Side-chain replacements in a nanobody designed against a DUF3800 protein

The target is a DUF3800 domain-containing protein from Acetobacteraceae.

Target sequence: MAGRLNKKVLLFIDEHGTAGAGDLYLGAVVVLARDAGRVDKCLSDLLEPDADEIHASRLDDGYLQGLMQRFWAAPPRDRVVLVNQKVAARGRPAPVLYAAAVVETAKAGLARFKRDILGRVTIGNMDVITHVNHHNDHPAFEAEIERARREDGRFRGVNRVGRVDSAASRLLQLADVVAYSRKWIVSAELNAPGLRERFGIQLP

Starting nanobody, numbered sequentially along the chain: EVQLVESGGGLVQTGDSLRLSCAASGSGVFIFIMAWFRQAPGKQRELVARVTFSGRTKYADFAKVRFTISRDTAKQTVYLQMSSLRPEDTAVYYCAVNSVGGRYWGQGTQVTVSS

All structures and binding effects here are computed rather than measured, and they may be mistaken.

1. We begin with tyrosine in place of the nanobody's Phe30 and threonine in place of its Arg56. Phe30, in CDR1, rests against target Leu5, Leu10 and Ala33, while Arg56, in CDR2, touches target Ser44. The variant underperforms badly in silico, so the starting design remains the running best. No reliable binding pose emerges, and we cannot tell which replacement is responsible.

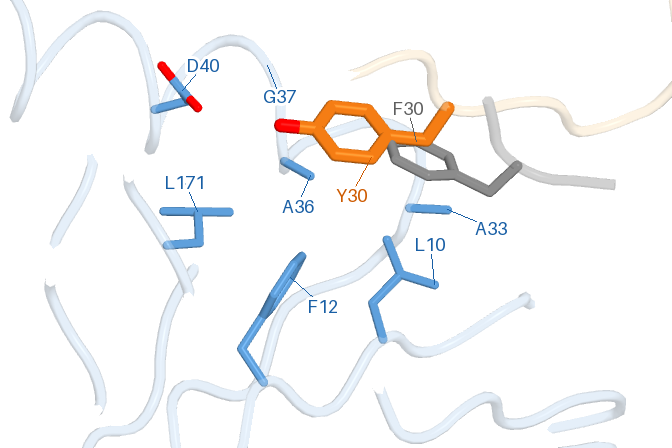
Tyrosine (orange) in place of Phe30 (gray), with target residues in blue, including Leu10, Ala33 and Ala36. Here and below, any dashes link polar atoms that lie close in one sampled model; only those that persist from model to model count as bonds in the text.

2. Next comes leucine in place of Phe32, a CDR1 residue lying against target Phe12, Ile129 and Val164. Computed binding goes up, and this becomes the running best. Leu32 touches target Val164 and Ala168, and the nanobody's Arg56 now meets target Arg170. A smaller hydrophobic side chain may settle more easily here, despite giving up Phe12 and Ile129.

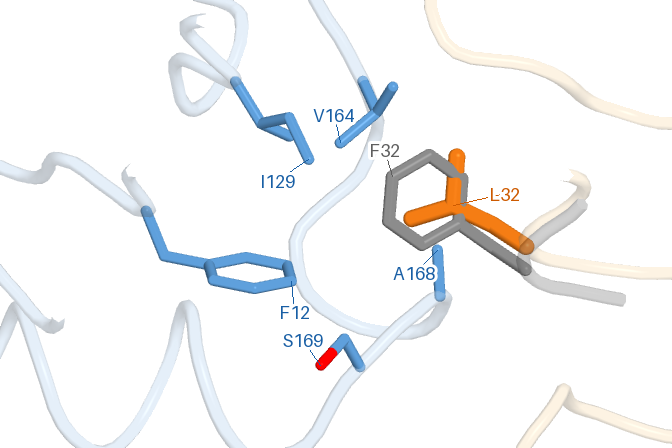
Leucine in place of Phe32, with target Phe12, Ile129, Val164 and Ala168.

3. Now we put arginine in place of Gly28 and serine in place of Val29, both in CDR1. Gly28 makes a backbone hydrogen bond to target Lys8, and Val29 only grazes target Arg160. The pair comes out ahead in the prediction and joins Leu32 in the running best. Arg28 keeps the Lys8 bond and adds a backbone bond to target Asn159, which also hydrogen-bonds to Ser29. The nanobody's Phe30 gains a backbone bond to target Asp127. This network plausibly anchors the loop, though neither replacement can be credited alone.

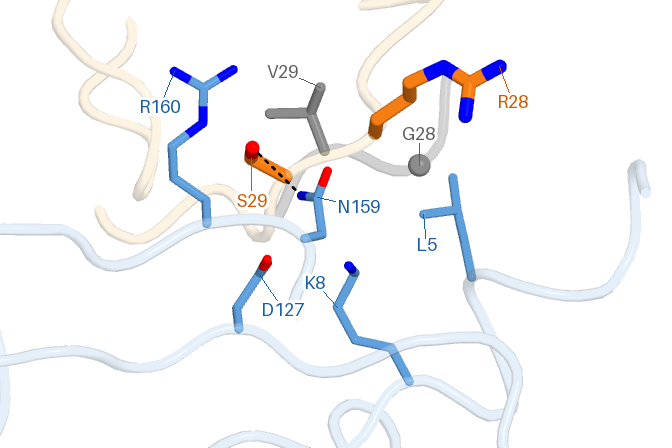
Arginine in place of Gly28 and serine in place of Val29, with target Lys8, Asp127, Asn159 and Arg160.

4. Here we have isoleucine in place of Ser29 and leucine in place of Phe53. Ser29 bonds to target Asn159, while Phe53, in CDR2, covers target Ala36, Gly37 and Asp40 on a helix, plus Ser169. The variant ranks far worse and is dropped. The prediction finds no dependable pose. Losing either the serine's hydroxyl or the aromatic ring could be the cause.

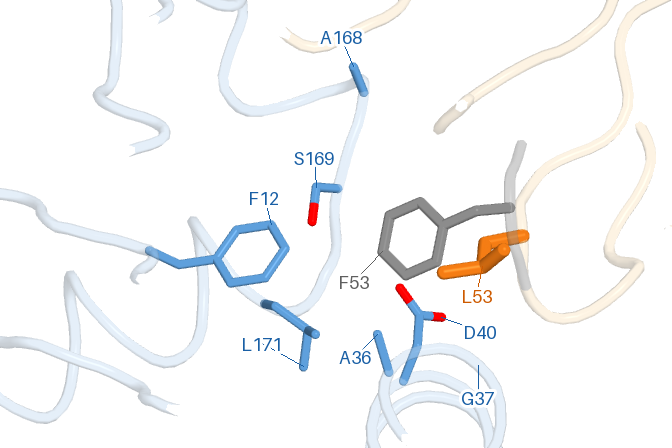
Leucine in place of Phe53, with target Ala36, Gly37, Asp40 and Ser169.

5. Isoleucine in place of Ser29 now comes with threonine in place of Phe30. Beside the serine's bond to target Asn159, Phe30 contacts target Leu10 and Ala33 and bonds through its backbone to Asp127. The combination is predicted to be strongly deleterious, and we leave it behind. Again the pose is unresolved. Isoleucine is common to this variant and the previous one, which makes it a suspect without proving the case.

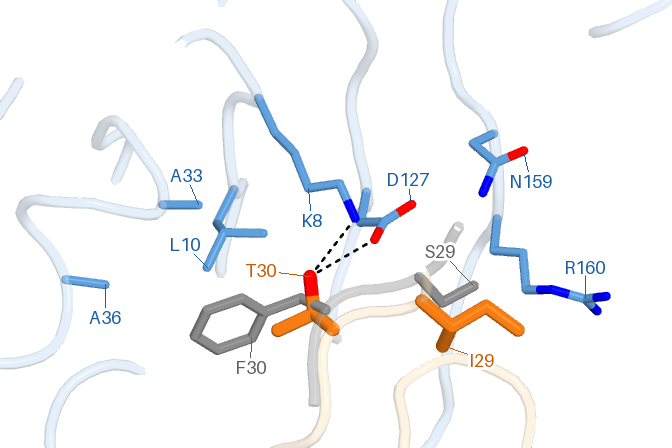
Threonine in place of Phe30 and isoleucine in place of Ser29, with target Leu10, Ala33, Asp127 and Asn159.

6. Now take tyrosine in place of Phe30 by itself, at the spot against target Leu10 and Ala33. Computed binding goes down, so phenylalanine stays. Tyr30 preserves those contacts and the backbone bond to target Asp127, and also reaches target Lys8. Its hydroxyl may be poorly accommodated on this largely nonpolar patch.

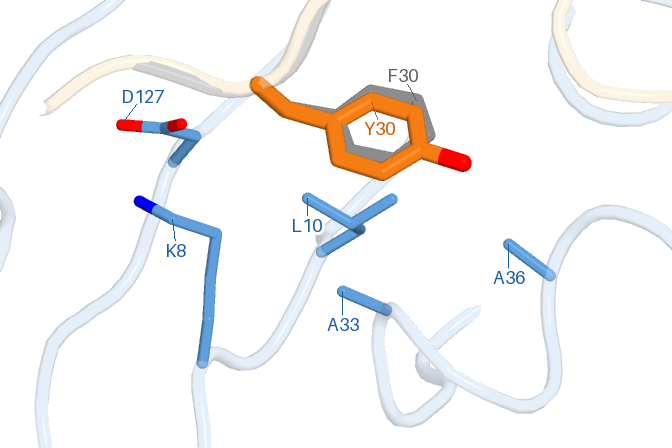
Tyrosine in place of Phe30, with target Lys8, Leu10, Ala33 and Asp127.

7. This variant has tryptophan in place of Ser27 and glutamate in place of Gly101. In the running best, Ser27 has no consistent partner, and Gly101, in CDR3, just brushes target Arg160. The variant comes out behind in the prediction and is not kept. Trp27 finds no lasting contact, while Glu101 forms a salt bridge with Arg160. However, the nanobody's Arg28 loses its backbone bond to target Asn159, and its Leu32 leaves target Val164. Those losses may outweigh the new charge pair.

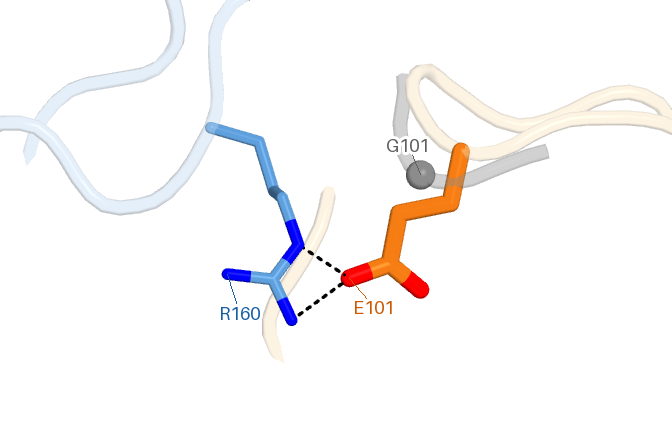
Glutamate in place of Gly101, with target Arg160.

8. We turn to isoleucine in place of Val100, a CDR3 residue sitting on the target's strands at Asp127, Ile129 and Arg160. Predicted binding falls sharply, and valine is retained. Ile100 keeps those neighbours and adds target Gly162, but the nanobody's Arg28 loses its backbone bond to target Asn159. The extra bulk may nudge the nanobody out of position.

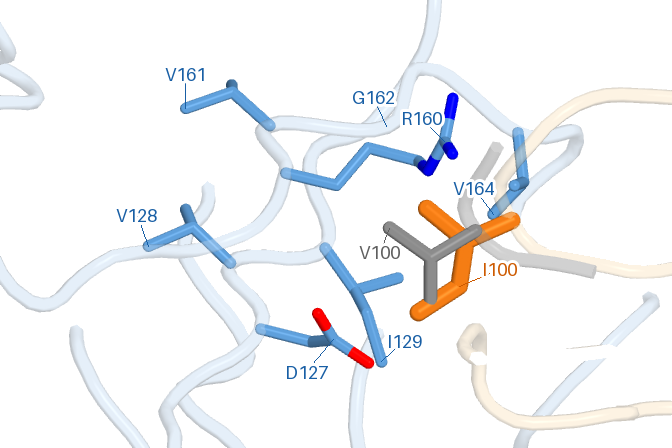
Isoleucine in place of Val100, with target Asp127, Ile129, Arg160 and Gly162.

9. Back in CDR1, we try glutamine in place of Phe30, whose ring meets target Leu10 and Ala33. This ranks much worse than the running best, which stands. Gln30 holds on to Leu10 and the backbone bond to target Asp127 but loses Ala33, and the backbone bond from nanobody Arg28 to target Asn159 disappears. As with tyrosine, polarity seems unwelcome, and here the ring is gone too.

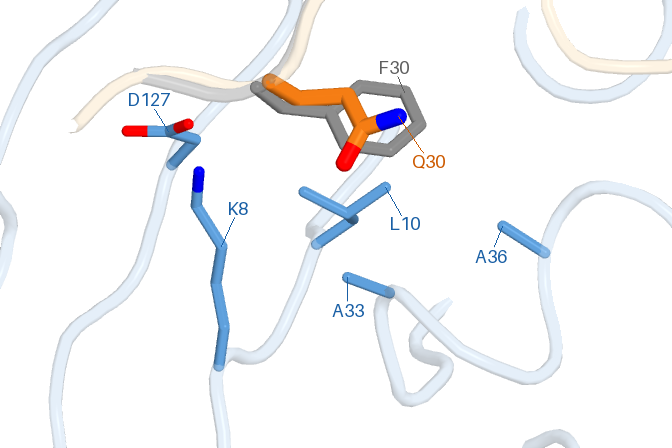
Glutamine in place of Phe30, with target Leu10, Ala33 and Asp127.

10. Next are aspartate in place of Ser29, the partner of target Asn159, and lysine in place of Gly101, which skims target Arg160. The variant underperforms in silico and is set aside. Asp29 keeps the Asn159 bond and forms a salt bridge with Arg160, but sits near the target's negative Asp127. Lys101 brings positive charge against Arg160. Nanobody Phe30 and Leu32 pick up target Lys8 and Ala168 respectively, while Arg28 loses its backbone bond to Asn159. Repulsion at either new residue could explain the decline.

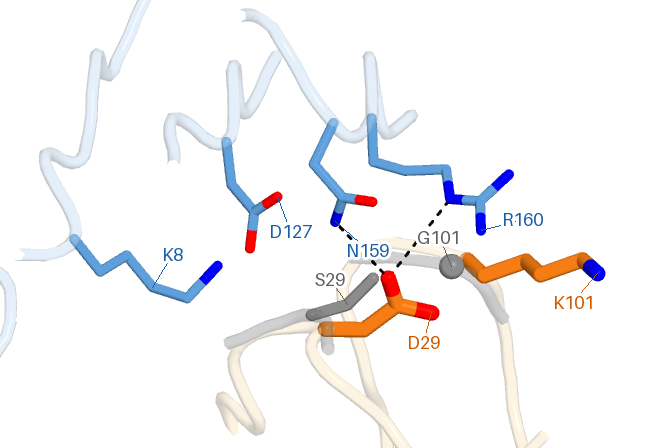
Aspartate in place of Ser29 and lysine in place of Gly101, with target Asp127, Asn159 and Arg160.

11. Consider leucine in place of Val100, against target Asp127, Ile129 and Arg160. The replacement is predicted to be deleterious, so valine stays. Leu100 also reaches target Gly162, and new hydrogen bonds link nanobody Arg28 to target Asn159 and nanobody Ser29 to target Arg160. These gains do not explain the result, but together with isoleucine it suggests limited room at this position.

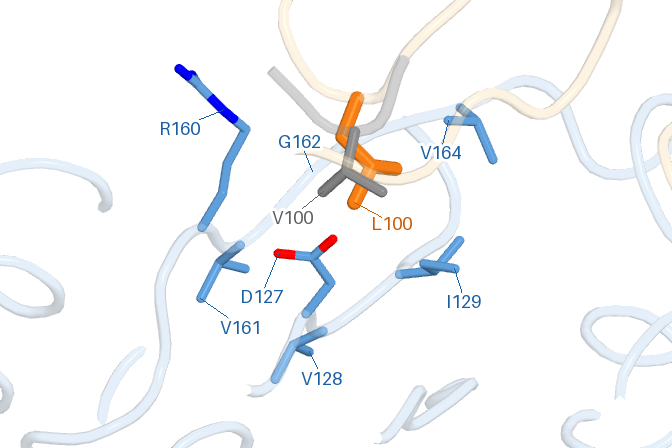
Leucine in place of Val100, with target Asp127, Ile129, Arg160 and Gly162.

12. Now we put lysine in place of Arg28, whose backbone bonds to target Lys8 and Asn159. The change is predicted to be neutral, and the running best keeps arginine. Lys28 makes the same bonds, which probably explains why these two long, positive side chains behave alike.

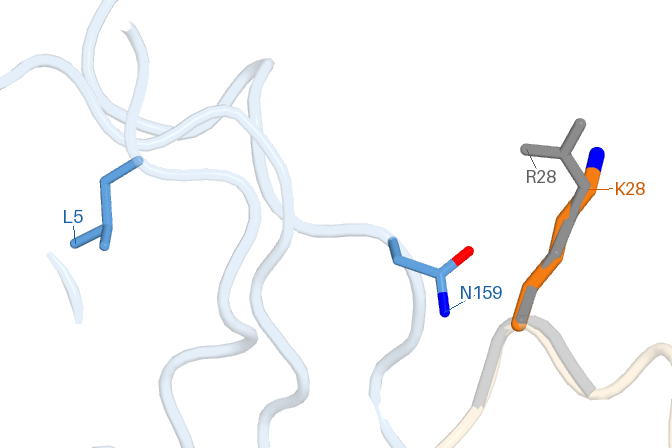
Lysine in place of Arg28, with target Leu5 and Asn159.

13. In CDR2, we try serine in place of Phe53, which spans target Ala36, Gly37, Asp40 and Ser169. The variant comes out far behind in the prediction and is discarded. Ser53 retains only a glancing contact with Gly37. Small alanine and glycine residues leave an open helix surface that a broad ring can cover, and serine is probably too small to do so.

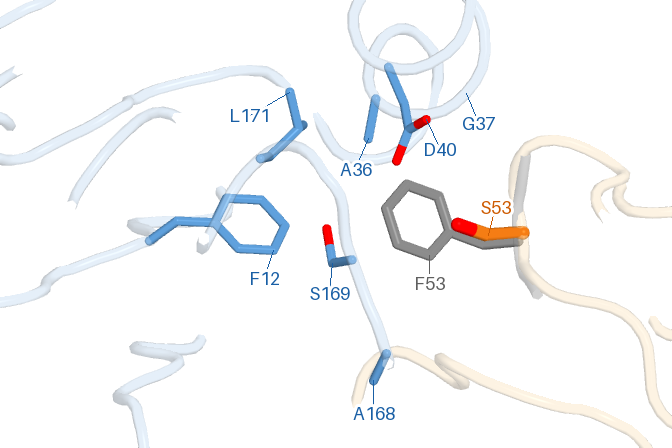
Serine in place of Phe53, with target Ala36, Gly37, Asp40 and Ser169.

14. Here is lysine in place of Ser29, the residue hydrogen-bonded to target Asn159. Computed binding drops steeply, and serine remains. Lys29 gives up that bond and lies against the similarly charged target Arg160. The backbone bonds from nanobody Arg28 to target Asn159 and from nanobody Phe30 to target Asp127 vanish as well. Bulk and repulsion likely combine to unseat the loop.

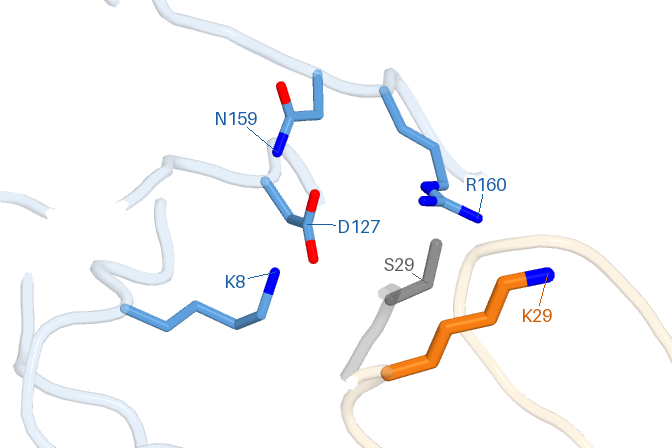
Lysine in place of Ser29, with target Asp127, Asn159 and Arg160.

15. We put tryptophan in place of Gly101, which has only faint contact with target Arg160. This ranks worse and is not adopted. Trp101 leans on Arg160, and the nanobody's Val100 gains a backbone bond to it. Yet nanobody Arg28 loses its backbone bond to target Asn159, and nanobody Leu32 loses target Val164. Every variant with a side chain at 101 loses that Asn159 bond, suggesting that bulk here disturbs CDR1.

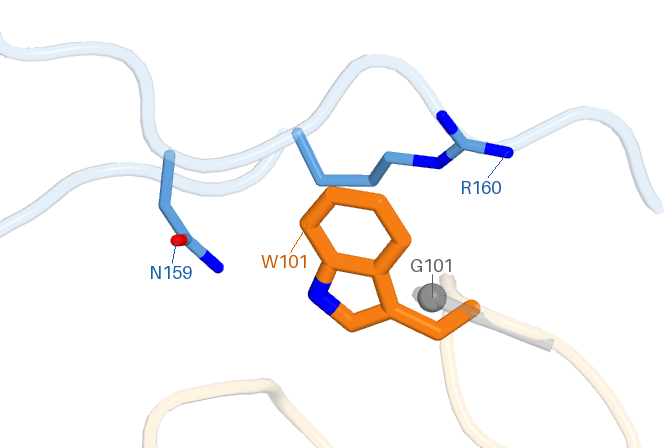
Tryptophan in place of Gly101, with target Asn159 and Arg160.

The overall best is variant 3, carrying Arg28, Ser29 and Leu32. It far outperforms the starting design in silico, although its predicted interface is only moderately confident. In that model, the nanobody's framework Glu1 also forms a salt bridge with target Arg160, and its Arg56 sits close to the like-charged target Arg170.

Final nanobody: EVQLVESGGGLVQTGDSLRLSCAASGSRSFILIMAWFRQAPGKQRELVARVTFSGRTKYADFAKVRFTISRDTAKQTVYLQMSSLRPEDTAVYYCAVNSVGGRYWGQGTQVTVSS

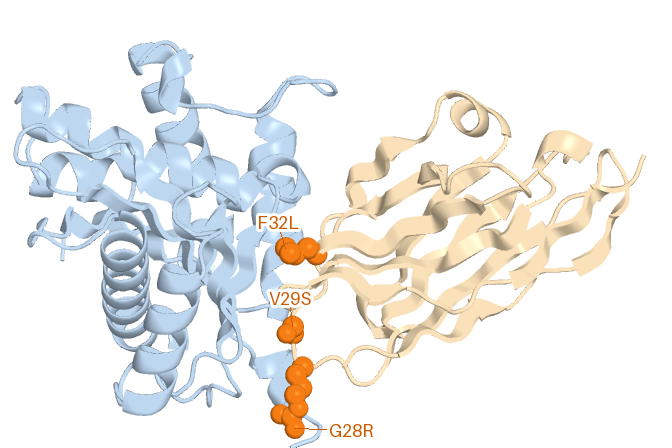
The final complex, with the target pale blue, the nanobody pale orange and the side chains that differ from the start as orange spheres.

So what does this target want from a binder? In CDR1, the predictions favor backbone hydrogen bonds to target Lys8, Asn159 and Asp127, with arginine or lysine at nanobody position 28 and a small, polar serine at 29. They favor phenylalanine at 30 against target Leu10 and Ala33, and leucine over phenylalanine at 32 against target Val164. In CDR2, they favor phenylalanine at 53 across the target helix at Ala36 and Gly37. The nanobody's Ile33 on target Ala168 and its Ser54, bonded to target Asp40, also contribute contacts but are never varied. In CDR3, the preference is for compact residues, valine at 100 and glycine at 101.

The predictions argue against polar side chains at 30, a small one at 53, extra bulk at 100 or 101, and lysine beside target Arg160. Above all, they favor keeping the CDR1 hydrogen bonds intact, since no variant that trades one away for new contacts comes out ahead.